The target is the alanyl-transfer RNA synthetases family profile domain-containing protein from Paenibacillus dendrobii.

Target sequence: MQNPNIDYGGRLERVATALNGDKDIYNTAFFLNPKKKLMELSGKQYTDVLKSFRIILDHVRAATFLINDGAEPANSDAGYITRRLLRRAIRAGKKIGIQGSFVGELSEVYIDEATAYEDLIGNKKKVIEIVNKEENLFYRTLQQGEFEIQNILRIRVKLQVQMPFVFTKHMGFPWS

Starting antibody Fv: VH: EVQLQQSGPELVKPGASVKISCKASGYIFTLYDMNWMKQSPEKSLEWIGEIDPYDGYITDNQKFKAKATLTVDKSSSTAYMQLKSLTSEDSAVYYCARRPLNYWGQGTSVTVSS VL: DIVLTQSPASLAVSLGQRATISCRASESIDGLLGGTFQWYQQKPGQPPKVLIYAATKLHSGVPARFSGSGSGTDFSLNIHPVEEDDIAMYFCQQESDLRTTFGGGTKLEIK

Predicted complex (target, then binder):
């Protein structure tokens, strides 16, 4: 029996329903350890930042299962939904003060506790790599926008004889 | 069937504001970003920005940041774009489109004349 | 910004022949975060309609005489055989996490 808790064919609508409907699901044993991990990562209590926590908990779980089913983040098809779920979770994490990447660590908790799902457990490394790659790409997109604005301002005040070392390196994205 | 229905044509004076609506149907409004484009007679299409209807997050074109304000009303599945401080340069057809950009509204003509 | 340069700006083709429209990106689309590439058709008084998405994938309901090719910086739209219904403006477009940009357009006419 594959994934008895979620209908794969209706997963996205079920996530939307959960966000609207019932805080009892976030107090269940299934969310206990993901919730504790998220409290560690954020330094926040679940009851103080309910909306953001629920978004992160549901979206990272849904994205983990979607990636395992082959819907890798993309700009089209089913991967578009995976991408939007991850990016909403990332934005919610930033809103509550999480610094740096976190969704891979949370996804790992879900996978480690999914003992009944042999295919997901067997795909653990691949799923986490895909999640981490998407989060890194999203952060670089945000930083690139800020970096380009600052580099334009810095170039206007630079001396003619010297190319900005930072401009050349960052436009090539050595840390991306 | 996915449909995006925009509000009707606007004829306005310079300096005024206009608010264009885009009502979505046939899909879950909060799962897809909403985009806005400008098409003037002498120019190709220009992207104004996008809004995530789930949380209101906006990614915009710096060129339009002071000109356009994007909002949504989740309860009515409607996206809005307000254009302010209108000049003749703002006379164009404005489109909403769902990302991925394969569903477009019918367009809203805005004419700014003295 | 990623600049998309379409060529030609205007194209006249005989019925039944092949029309080829080119689009060159100022940076590789393959390197853009979340980047993808589309072709649109626009008839007078209508919004653009997608023909090709993800550079090569035919949108539902679009005739098979339309095809897209290319990657990186160089993309092409092919129409073969050209029919009278194909008289329109054609735009290339890229989407990314930073911005969306469009080509300047190509007018297709029947000679």
């Amino acid at each position: 029996m594959q994934n008895p808790n979620i209908d794969y064919g209706g997963r996205l609508e079920r996530v939307a329903t959960a966000l609207n409907g019932d805080k009892d699901i976030y107090n269940t044993a299934f969310f206990l350890n993901p919730k504790k991990k998220l409290m560690e990562l954020s330094g926040k209590q679940y009851t103080d930042v309910l909306k953001s926590f629920r978004i992160i908990l549901d979206h990272v779980r849904a994205a983990t299962f979607l990636i395992n089913d082959g819907a890798e983040p993309a700009n089209s098809d089913a991967g578009y939904i995976t991408r939007r779920l991850l990016r909403r979770a990332i934005r919610a994490g930033k809103k509550i003060g999480i610094q740096g990447s976190f969704v891979g660590e949370l996804s790992e908790v879900y996978i480690d506790e999914a003992t009944a799902y042999e295919d997901l457990i067997g795909n653990k490394k691949k799923v986490i790599e895909i999640v981490n790659k998407e989060e890194n790409l999203f952060y670089r997109t945000l930083q690139q926008g800020e970096f380009e604005i600052q580099n334009i301002l810095r170039i206007r005040v630079k001396l003619q004889v010297q190319m900005p070392f930072v401009f050349t390196k960052h436009m090539g994205f050595p840390w991306s | 069937e996915v449909q995006l229905q925009q509000s009707g044509p606007e004829l306005v004076k310079p300096g005024a504001s206009v608010k264009i609506s885009c009502k979505a149907s046939g899909y879950i409004f909060t799962l897809y970003d909403m985009n806005w484009m400008k098409q003037s007679p002498e120019k190709s299409l220009e992207w104004i920005g996008e809004i995530d209807p789930y949380d209101g997050y906006i990614t915009d074109n710096q060129k339009f940041k002071a000109k356009a304000t994007l909002t949504v009303d989740k309860s009515s599945s409607t996206a809005y774009m307000q254009l302010k401080s209108l000049t003749s340069e703002d006379s164009a057809v404005y489109y909403c489109a769902r990302r991925p950009l394969n569903y477009w509204g019918q367009g809203t003509s805005v004419t700014v004349s003295s | 910004d990623i600049v998309l340069t379409q060529s030609p700006a205007s194209l006249a083709v005989s019925l039944g022949q092949r029309a080829t429209i080119s689009c060159r990106a100022s940076e590789s689309i393959d390197g853009l975060l979340g980047g993808t590439f589309q072709w649109y058709q626009q008839k007078p008084g209508q919004p653009p309609k997608v023909l090709i998405y993800a550079a090569t994938k035919l949108h539902s309901g679009v005739p098979a005489r339309f095809s897209g090719s290319g990657s990186g910086t160089d993309f092409s739209l092919n129409i073969h055989p050209v029919e009278e219904d194909d008289i329109a403006m054609y735009f290339c477009q890229q989407e990314s996490d930073l911005r969306t940009t469009f080509g300047g357009g190509t007018k297709l006419e029947i000679k």

All structures and binding outcomes here come from computation, and none has been measured.

Step 1. What happens with heavy L to I at position 31, Y to E at 57 and P to L at 100, plus light E to Q at 95, numbering each chain sequentially? Heavy Y57 rests against target R91 and heavy P100 against target Y80, while the other two only graze the target.

Prediction: The set is predicted to be harmful. No reliable pose emerges, so contacts cannot explain the result, though losing the tyrosine and proline rings may cost packing.

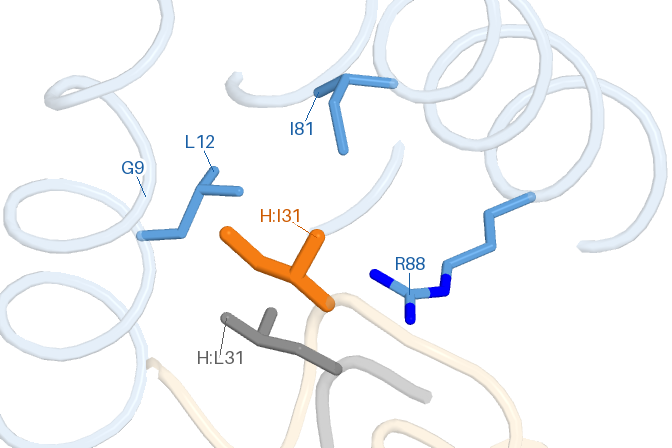
Heavy L to I at position 31 near target L12, I81 and R88, with the old side chain gray, the new one orange and target residues blue. Here and below, any dashes link polar atoms that lie close in one sampled model; the text goes by what most predictions agree on, which may be fewer bonds.

Step 2. What about heavy D to N at position 52 with light S to D at 96? Heavy D52 forms salt bridges with target R84, R88 and R91; light S96 has no stable contact.

Prediction: This pair is predicted to be very harmful, leaving no dependable pose. Asparagine has aspartate's shape without its charge, so weaker attraction to the arginines is a likely cause, although the light mutation may contribute.

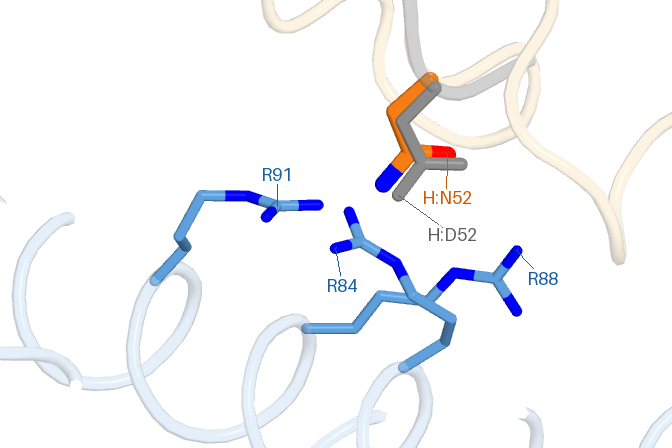
Heavy D to N at position 52, overlaid on the earlier pose beside target R84, R88 and R91.

Step 3. How does the design fare with heavy R to G at position 99 and light F to L at 37? Heavy R99 lies against target Y80 and shares a backbone hydrogen bond with it. Light F37 makes no lasting contact.

Prediction: Together they are predicted to be helpful, and both enter the running best. Heavy G99 only brushes target Y80, and light L37 stays off the target. Light Y53 gains a hydrogen bond to target D77, while target R84 gains packing with heavy D33 and loses its bridge to heavy D52. Removing a bulky positive residue near an arginine-rich surface may help, but neither mutation is tested alone.

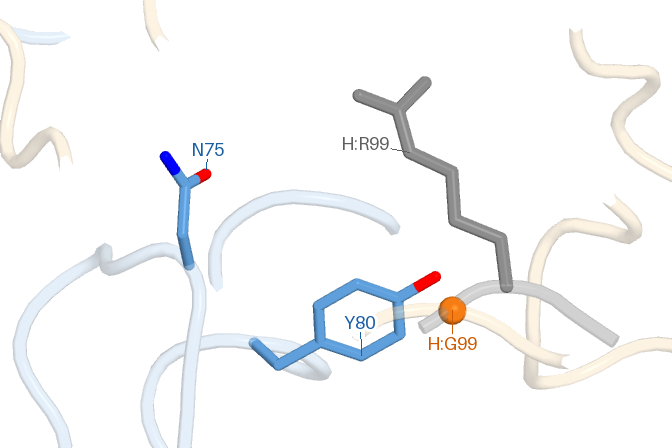
Heavy R to G at position 99, with target N75 and Y80.

Step 4. What follows from heavy D to E at position 55 and G to N at 99? Heavy D55 forms a salt bridge with target R91, and heavy G99 skims target Y80.

Prediction: The change is predicted to be severely harmful, and the antibody cannot be placed with confidence. Glutamate keeps the charge, so its extra length, or the loss of glycine's flexibility, may be responsible.

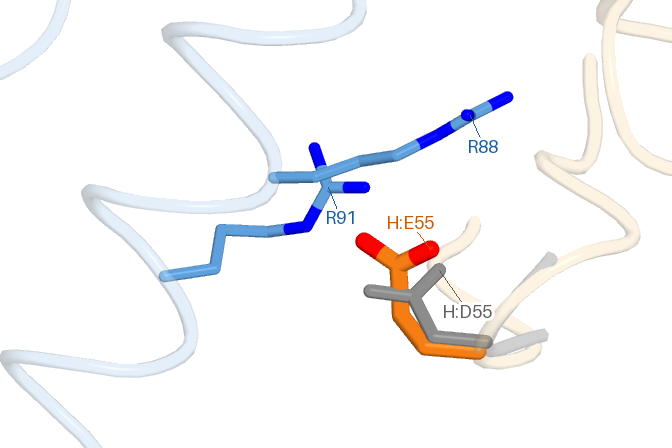
Heavy D to E at position 55, overlaid on the earlier pose near target R88 and R91.

Step 5. What do heavy Y to F at position 54, light L to S at 32 and light E to N at 95 do? Heavy Y54 sits against target I55, H59 and R88. Light L32 grazes target L137, and light E95 has a backbone hydrogen bond with target N75.

Prediction: These mutations are predicted to be helpful and are carried forward. In a shifted pose, heavy F54 still meets target I55 and R88, and light S32 gains a backbone hydrogen bond with target K133. At target N75, light N95 keeps the bond and adds packing, while light G34 adds a bond between backbones. A closer fit of the light loops may explain the gain.

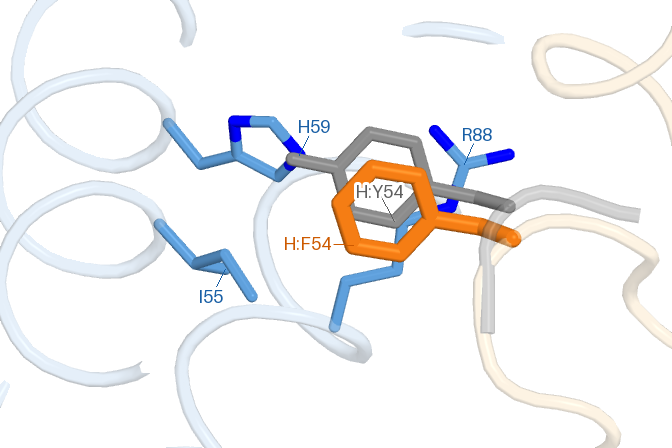
Heavy Y to F at position 54, with target I55, H59 and R88.

Step 6. What comes of heavy D to N at position 33 and D to S at 52, plus light Y to F at 53? Heavy D33 bridges to target R84 and has a backbone hydrogen bond with Y80. Heavy D52 pairs with target R88 and R91, and light Y53 hydrogen-bonds to target D77.

Prediction: The combination is predicted to be harmful. The pose moves, and although the bond to target Y80 survives, heavy S52 scarcely reaches the arginines and light F53 merely rests on target D77. The lost polar contacts probably outweigh a new bridge from light D97 to target R87.

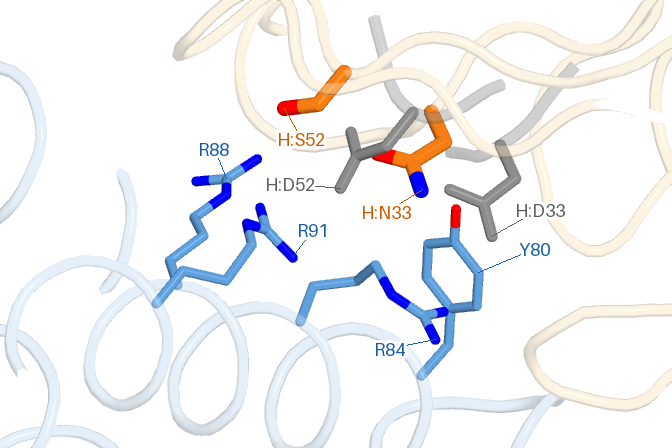
Heavy D to N at position 33 and D to S at 52, with target Y80, R84, R88 and R91.

Step 7. What if heavy D to G at position 33 accompanies light G to E at 31, T to D at 36 and S to K at 96? Heavy D33 engages target Y80 and R84. Light T36 and S96 brush target N75, and light G31 has no regular partner.

Prediction: All four join the running best, as the set is predicted to be helpful. The pose shifts: heavy G33 keeps the backbone bond with target Y80, and heavy E50 now bridges to target R84. Light D36 and heavy P100 settle against target N75, though light-chain bonds to target K133 and N75 and a bridge to D77 disappear. One acid taking over from another may make heavy D33 dispensable.

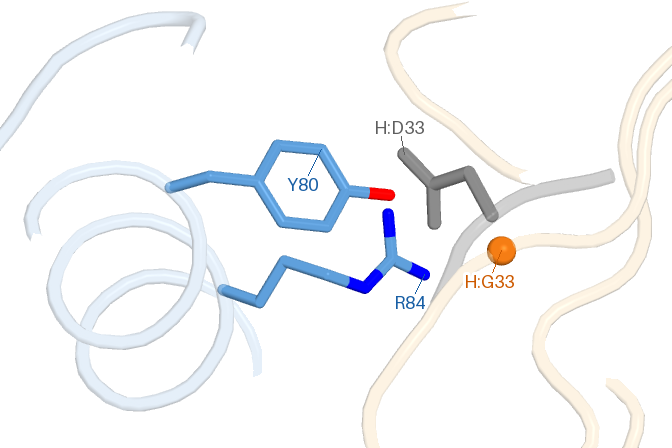
Heavy D to G at position 33, with target Y80 and R84.

Step 8. How about heavy D to S at position 52 and Y to R at 57, with light S to T at 32 and Y to P at 53? Heavy D52 bridges target R84, R88 and R91, and heavy Y57 leans on target R91. Light Y53, in the framework, contacts target S76 and D77; light S32 now has no stable partner.

Prediction: This is predicted to be very harmful, with no trustworthy pose. Removing an acid and adding arginine beside the target's arginines plausibly causes repulsion, and proline cannot replace tyrosine's hydrogen bond.

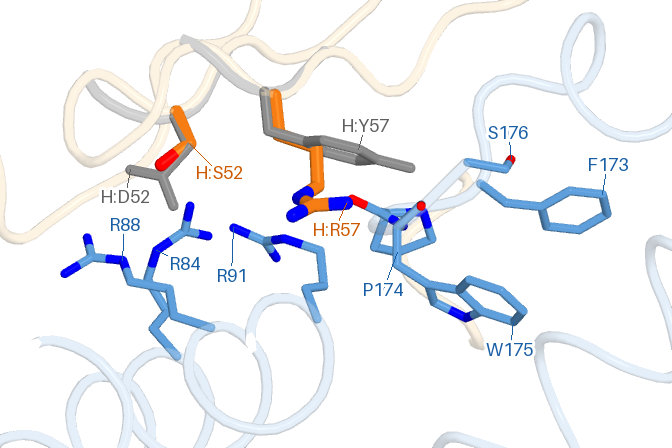
Heavy Y to R at position 57 and D to S at 52, overlaid on the earlier pose near target R84, R88 and R91.

Step 9. What results from heavy T to S at position 30, T to E at 59 and P to D at 100, plus light S to N at 32? Heavy T30 has a backbone hydrogen bond with target R88, and heavy P100 nestles against target N75, S76 and Y80. The others lack consistent contacts.

Prediction: The step is predicted to be harmful. Heavy S30 keeps its bond, and heavy E59 and light N32 make only glancing contact. Heavy D100 retains packing with target Y80 alone, suggesting that proline's compact ring suits this spot better.

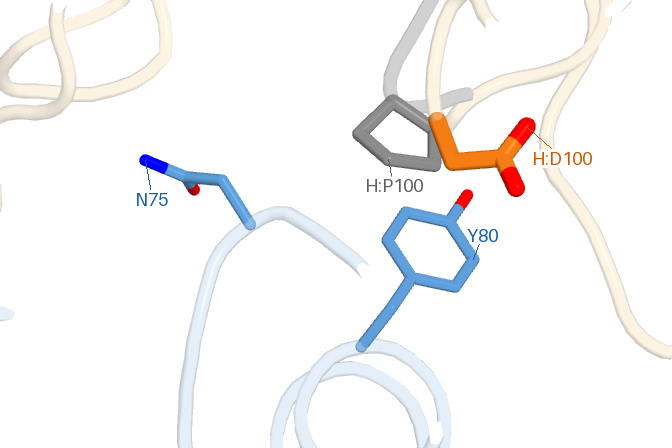
Heavy P to D at position 100 near target N75 and Y80, with the old binder overlaid on the new pose.

Step 10. Where do heavy G to I at position 33, D to N at 52 and F to A at 54, plus light S to A at 32, lead? Heavy G33 bonds with target Y80, heavy D52 with the arginine cluster, and heavy F54 covers target I55, H59 and R88. Light S32 is unengaged.

Prediction: They are predicted to be strongly harmful, and no convincing pose remains. Lost charge, lost aromatic packing and crowding at heavy position 33 could each contribute.

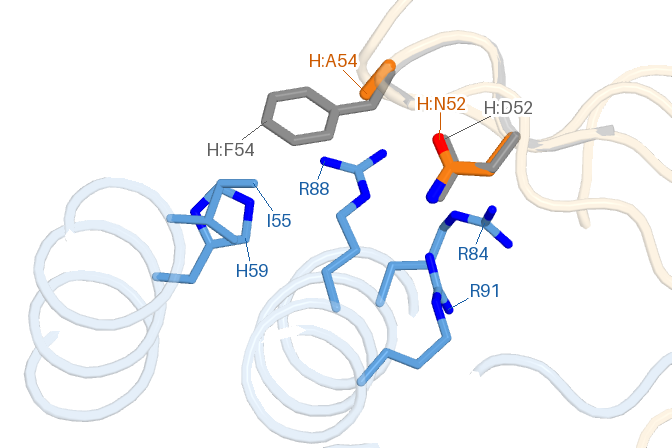
Heavy D to N at position 52 and F to A at 54, overlaid on the earlier pose with target I55, H59, R84, R88 and R91.

Step 11. What is the effect of heavy D to N at position 55, with light S to Y at 32 and G to L at 35? Heavy D55 pairs with target R91, light G35 skims target N75, and light S32 has no firm contact.

Prediction: The trio is predicted to be very harmful. Light Y32 gains packing against target K133, E134 and L137, but the pose shifts and target R91 loses its bridges to both heavy positions 52 and 55. The added packing apparently cannot compensate.

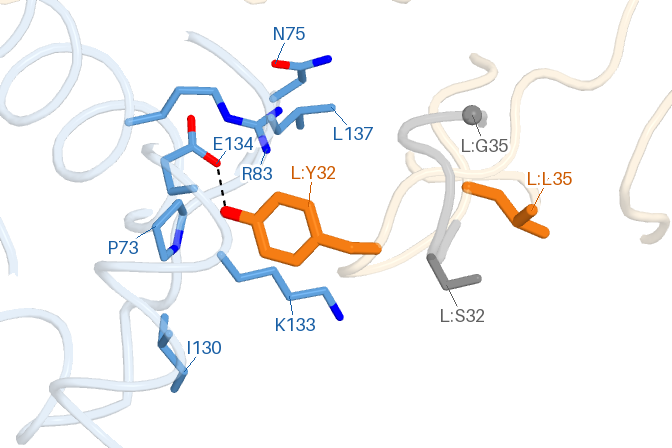
Light S to Y at position 32 and G to L at 35, with target N75, K133, E134 and L137.

Step 12. What about heavy E to D at position 50 and D to Y at 52, with light E to H at 31 and D to S at 97? Both heavy acids bridge to target R84, and heavy D52 also reaches target R88 and R91. Light D97 grazes target T141 and Q144; light E31 has no lasting contact.

Prediction: Yielding no credible pose, this set is predicted to be severely harmful. A shorter acid and a bulky neutral ring probably match the arginine cluster poorly.

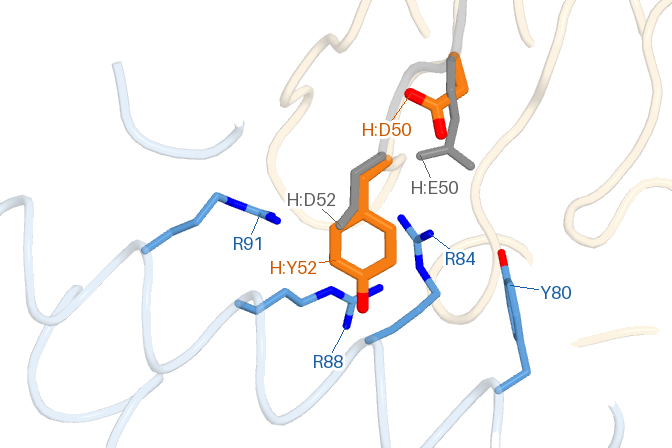
Heavy D to Y at position 52 and E to D at 50, overlaid on the earlier pose with target Y80, R84, R88 and R91.

Step 13. How do heavy E to P at position 50, F to R at 54, T to I at 59 and G to R at 99 fare? Heavy E50 pairs with target R84, heavy F54 lies on target I55, H59 and R88, and heavy G99 brushes target Y80. Heavy T59 is unengaged.

Prediction: The group is predicted to be very harmful, and its placement is uncertain. Added positive charge may repel the target's arginines, while proline may distort the heavy chain.

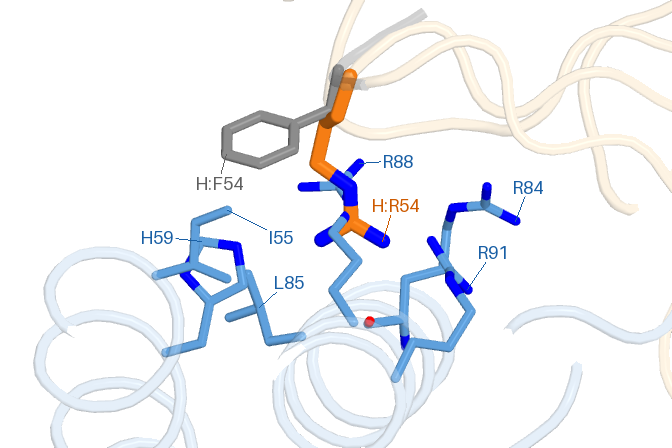
Heavy F to R at position 54, overlaid on the earlier pose near target I55, H59 and R88.

Step 14. What happens with heavy D to Y at position 55 and P to R at 100, plus light G to L at 35 and N to T at 95? Heavy D55 bridges to target R91. Target N75 meets heavy P100, hydrogen-bonds with light N95 and lightly touches light G35.

Prediction: These mutations are predicted to be strongly harmful. Without a reliable pose the cause is unclear, but they may disturb both the charged patch and the target's N75 loop.

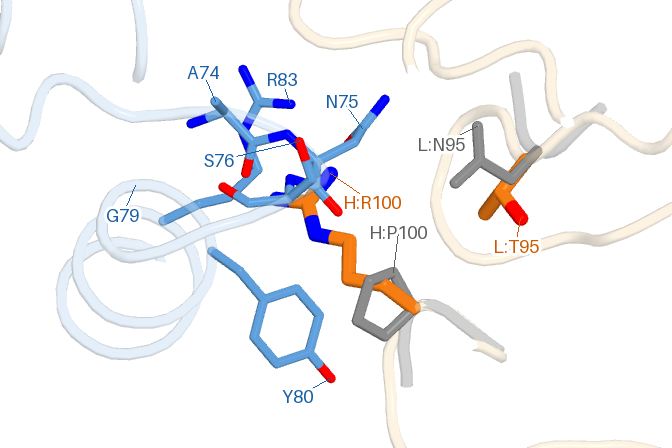
Heavy P to R at position 100 and light N to T at 95, overlaid on the earlier pose near target N75, S76 and Y80.

Step 15. What follows from heavy E to S at position 50 and G to F at 99, with light S to W at 32 and G to W at 34? Heavy E50 bridges to target R84, heavy G99 grazes target Y80, and light G34 grazes target N75 and L137. Light S32 has no regular partner.

Prediction: The set is predicted to be very harmful and gives no dependable pose. Large rings may crowd the interface, and serine cannot supply the salt bridge.

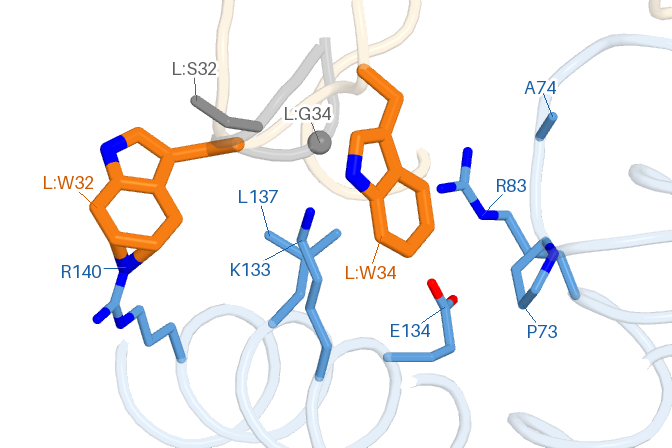
Light S to W at position 32 and G to W at 34, with target R83, K133, L137 and R140.

The overall best is the design from step 7, which also carries the mutations of steps 3 and 5. It is predicted to be far better than the start, with moderate confidence in its modelled interface.

Final sequence: VH: EVQLQQSGPELVKPGASVKISCKASGYIFTLYGMNWMKQSPEKSLEWIGEIDPFDGYITDNQKFKAKATLTVDKSSSTAYMQLKSLTSEDSAVYYCARGPLNYWGQGTSVTVSS VL: DIVLTQSPASLAVSLGQRATISCRASESIDESLGGDLQWYQQKPGQPPKVLIYAATKLHSGVPARFSGSGSGTDFSLNIHPVEEDDIAMYFCQQNKDLRTTFGGGTKLEIK

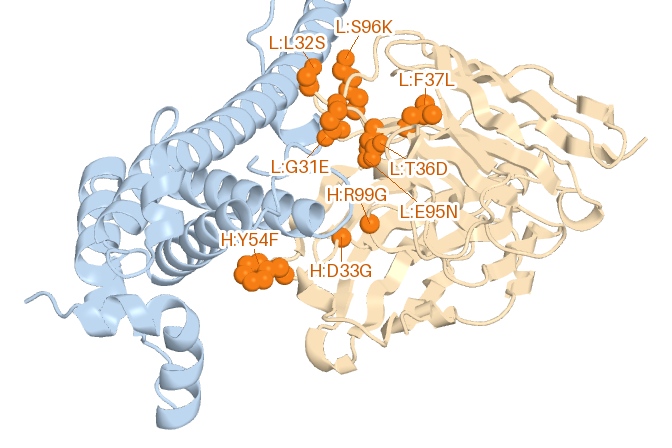
The whole final complex, with the target pale blue, the binder pale orange and side chains that differ from the start as orange spheres.

The predictions favor acids facing target R84, R88 and R91: glutamate at heavy 50 and aspartates at heavy 52 and 55. Every variant replacing one of these fares worse, though always alongside other mutations. Aromatic rings flank the acids, with heavy F54 on target I55, H59 and R88, and heavy Y57 on target R91.

Around target Y80 and I81, the favored design uses heavy L31 and Y32 for packing, with glycines at heavy 33 and 99. It holds the target loop from N75 to D77 with the compact heavy P100, the polar light D36 and N95, and the hydrogen-bonding light Y53. The predictions argue against adding positive charge near the arginine cluster, putting bulky residues in place of interface glycines, and trading central salt bridges for peripheral packing.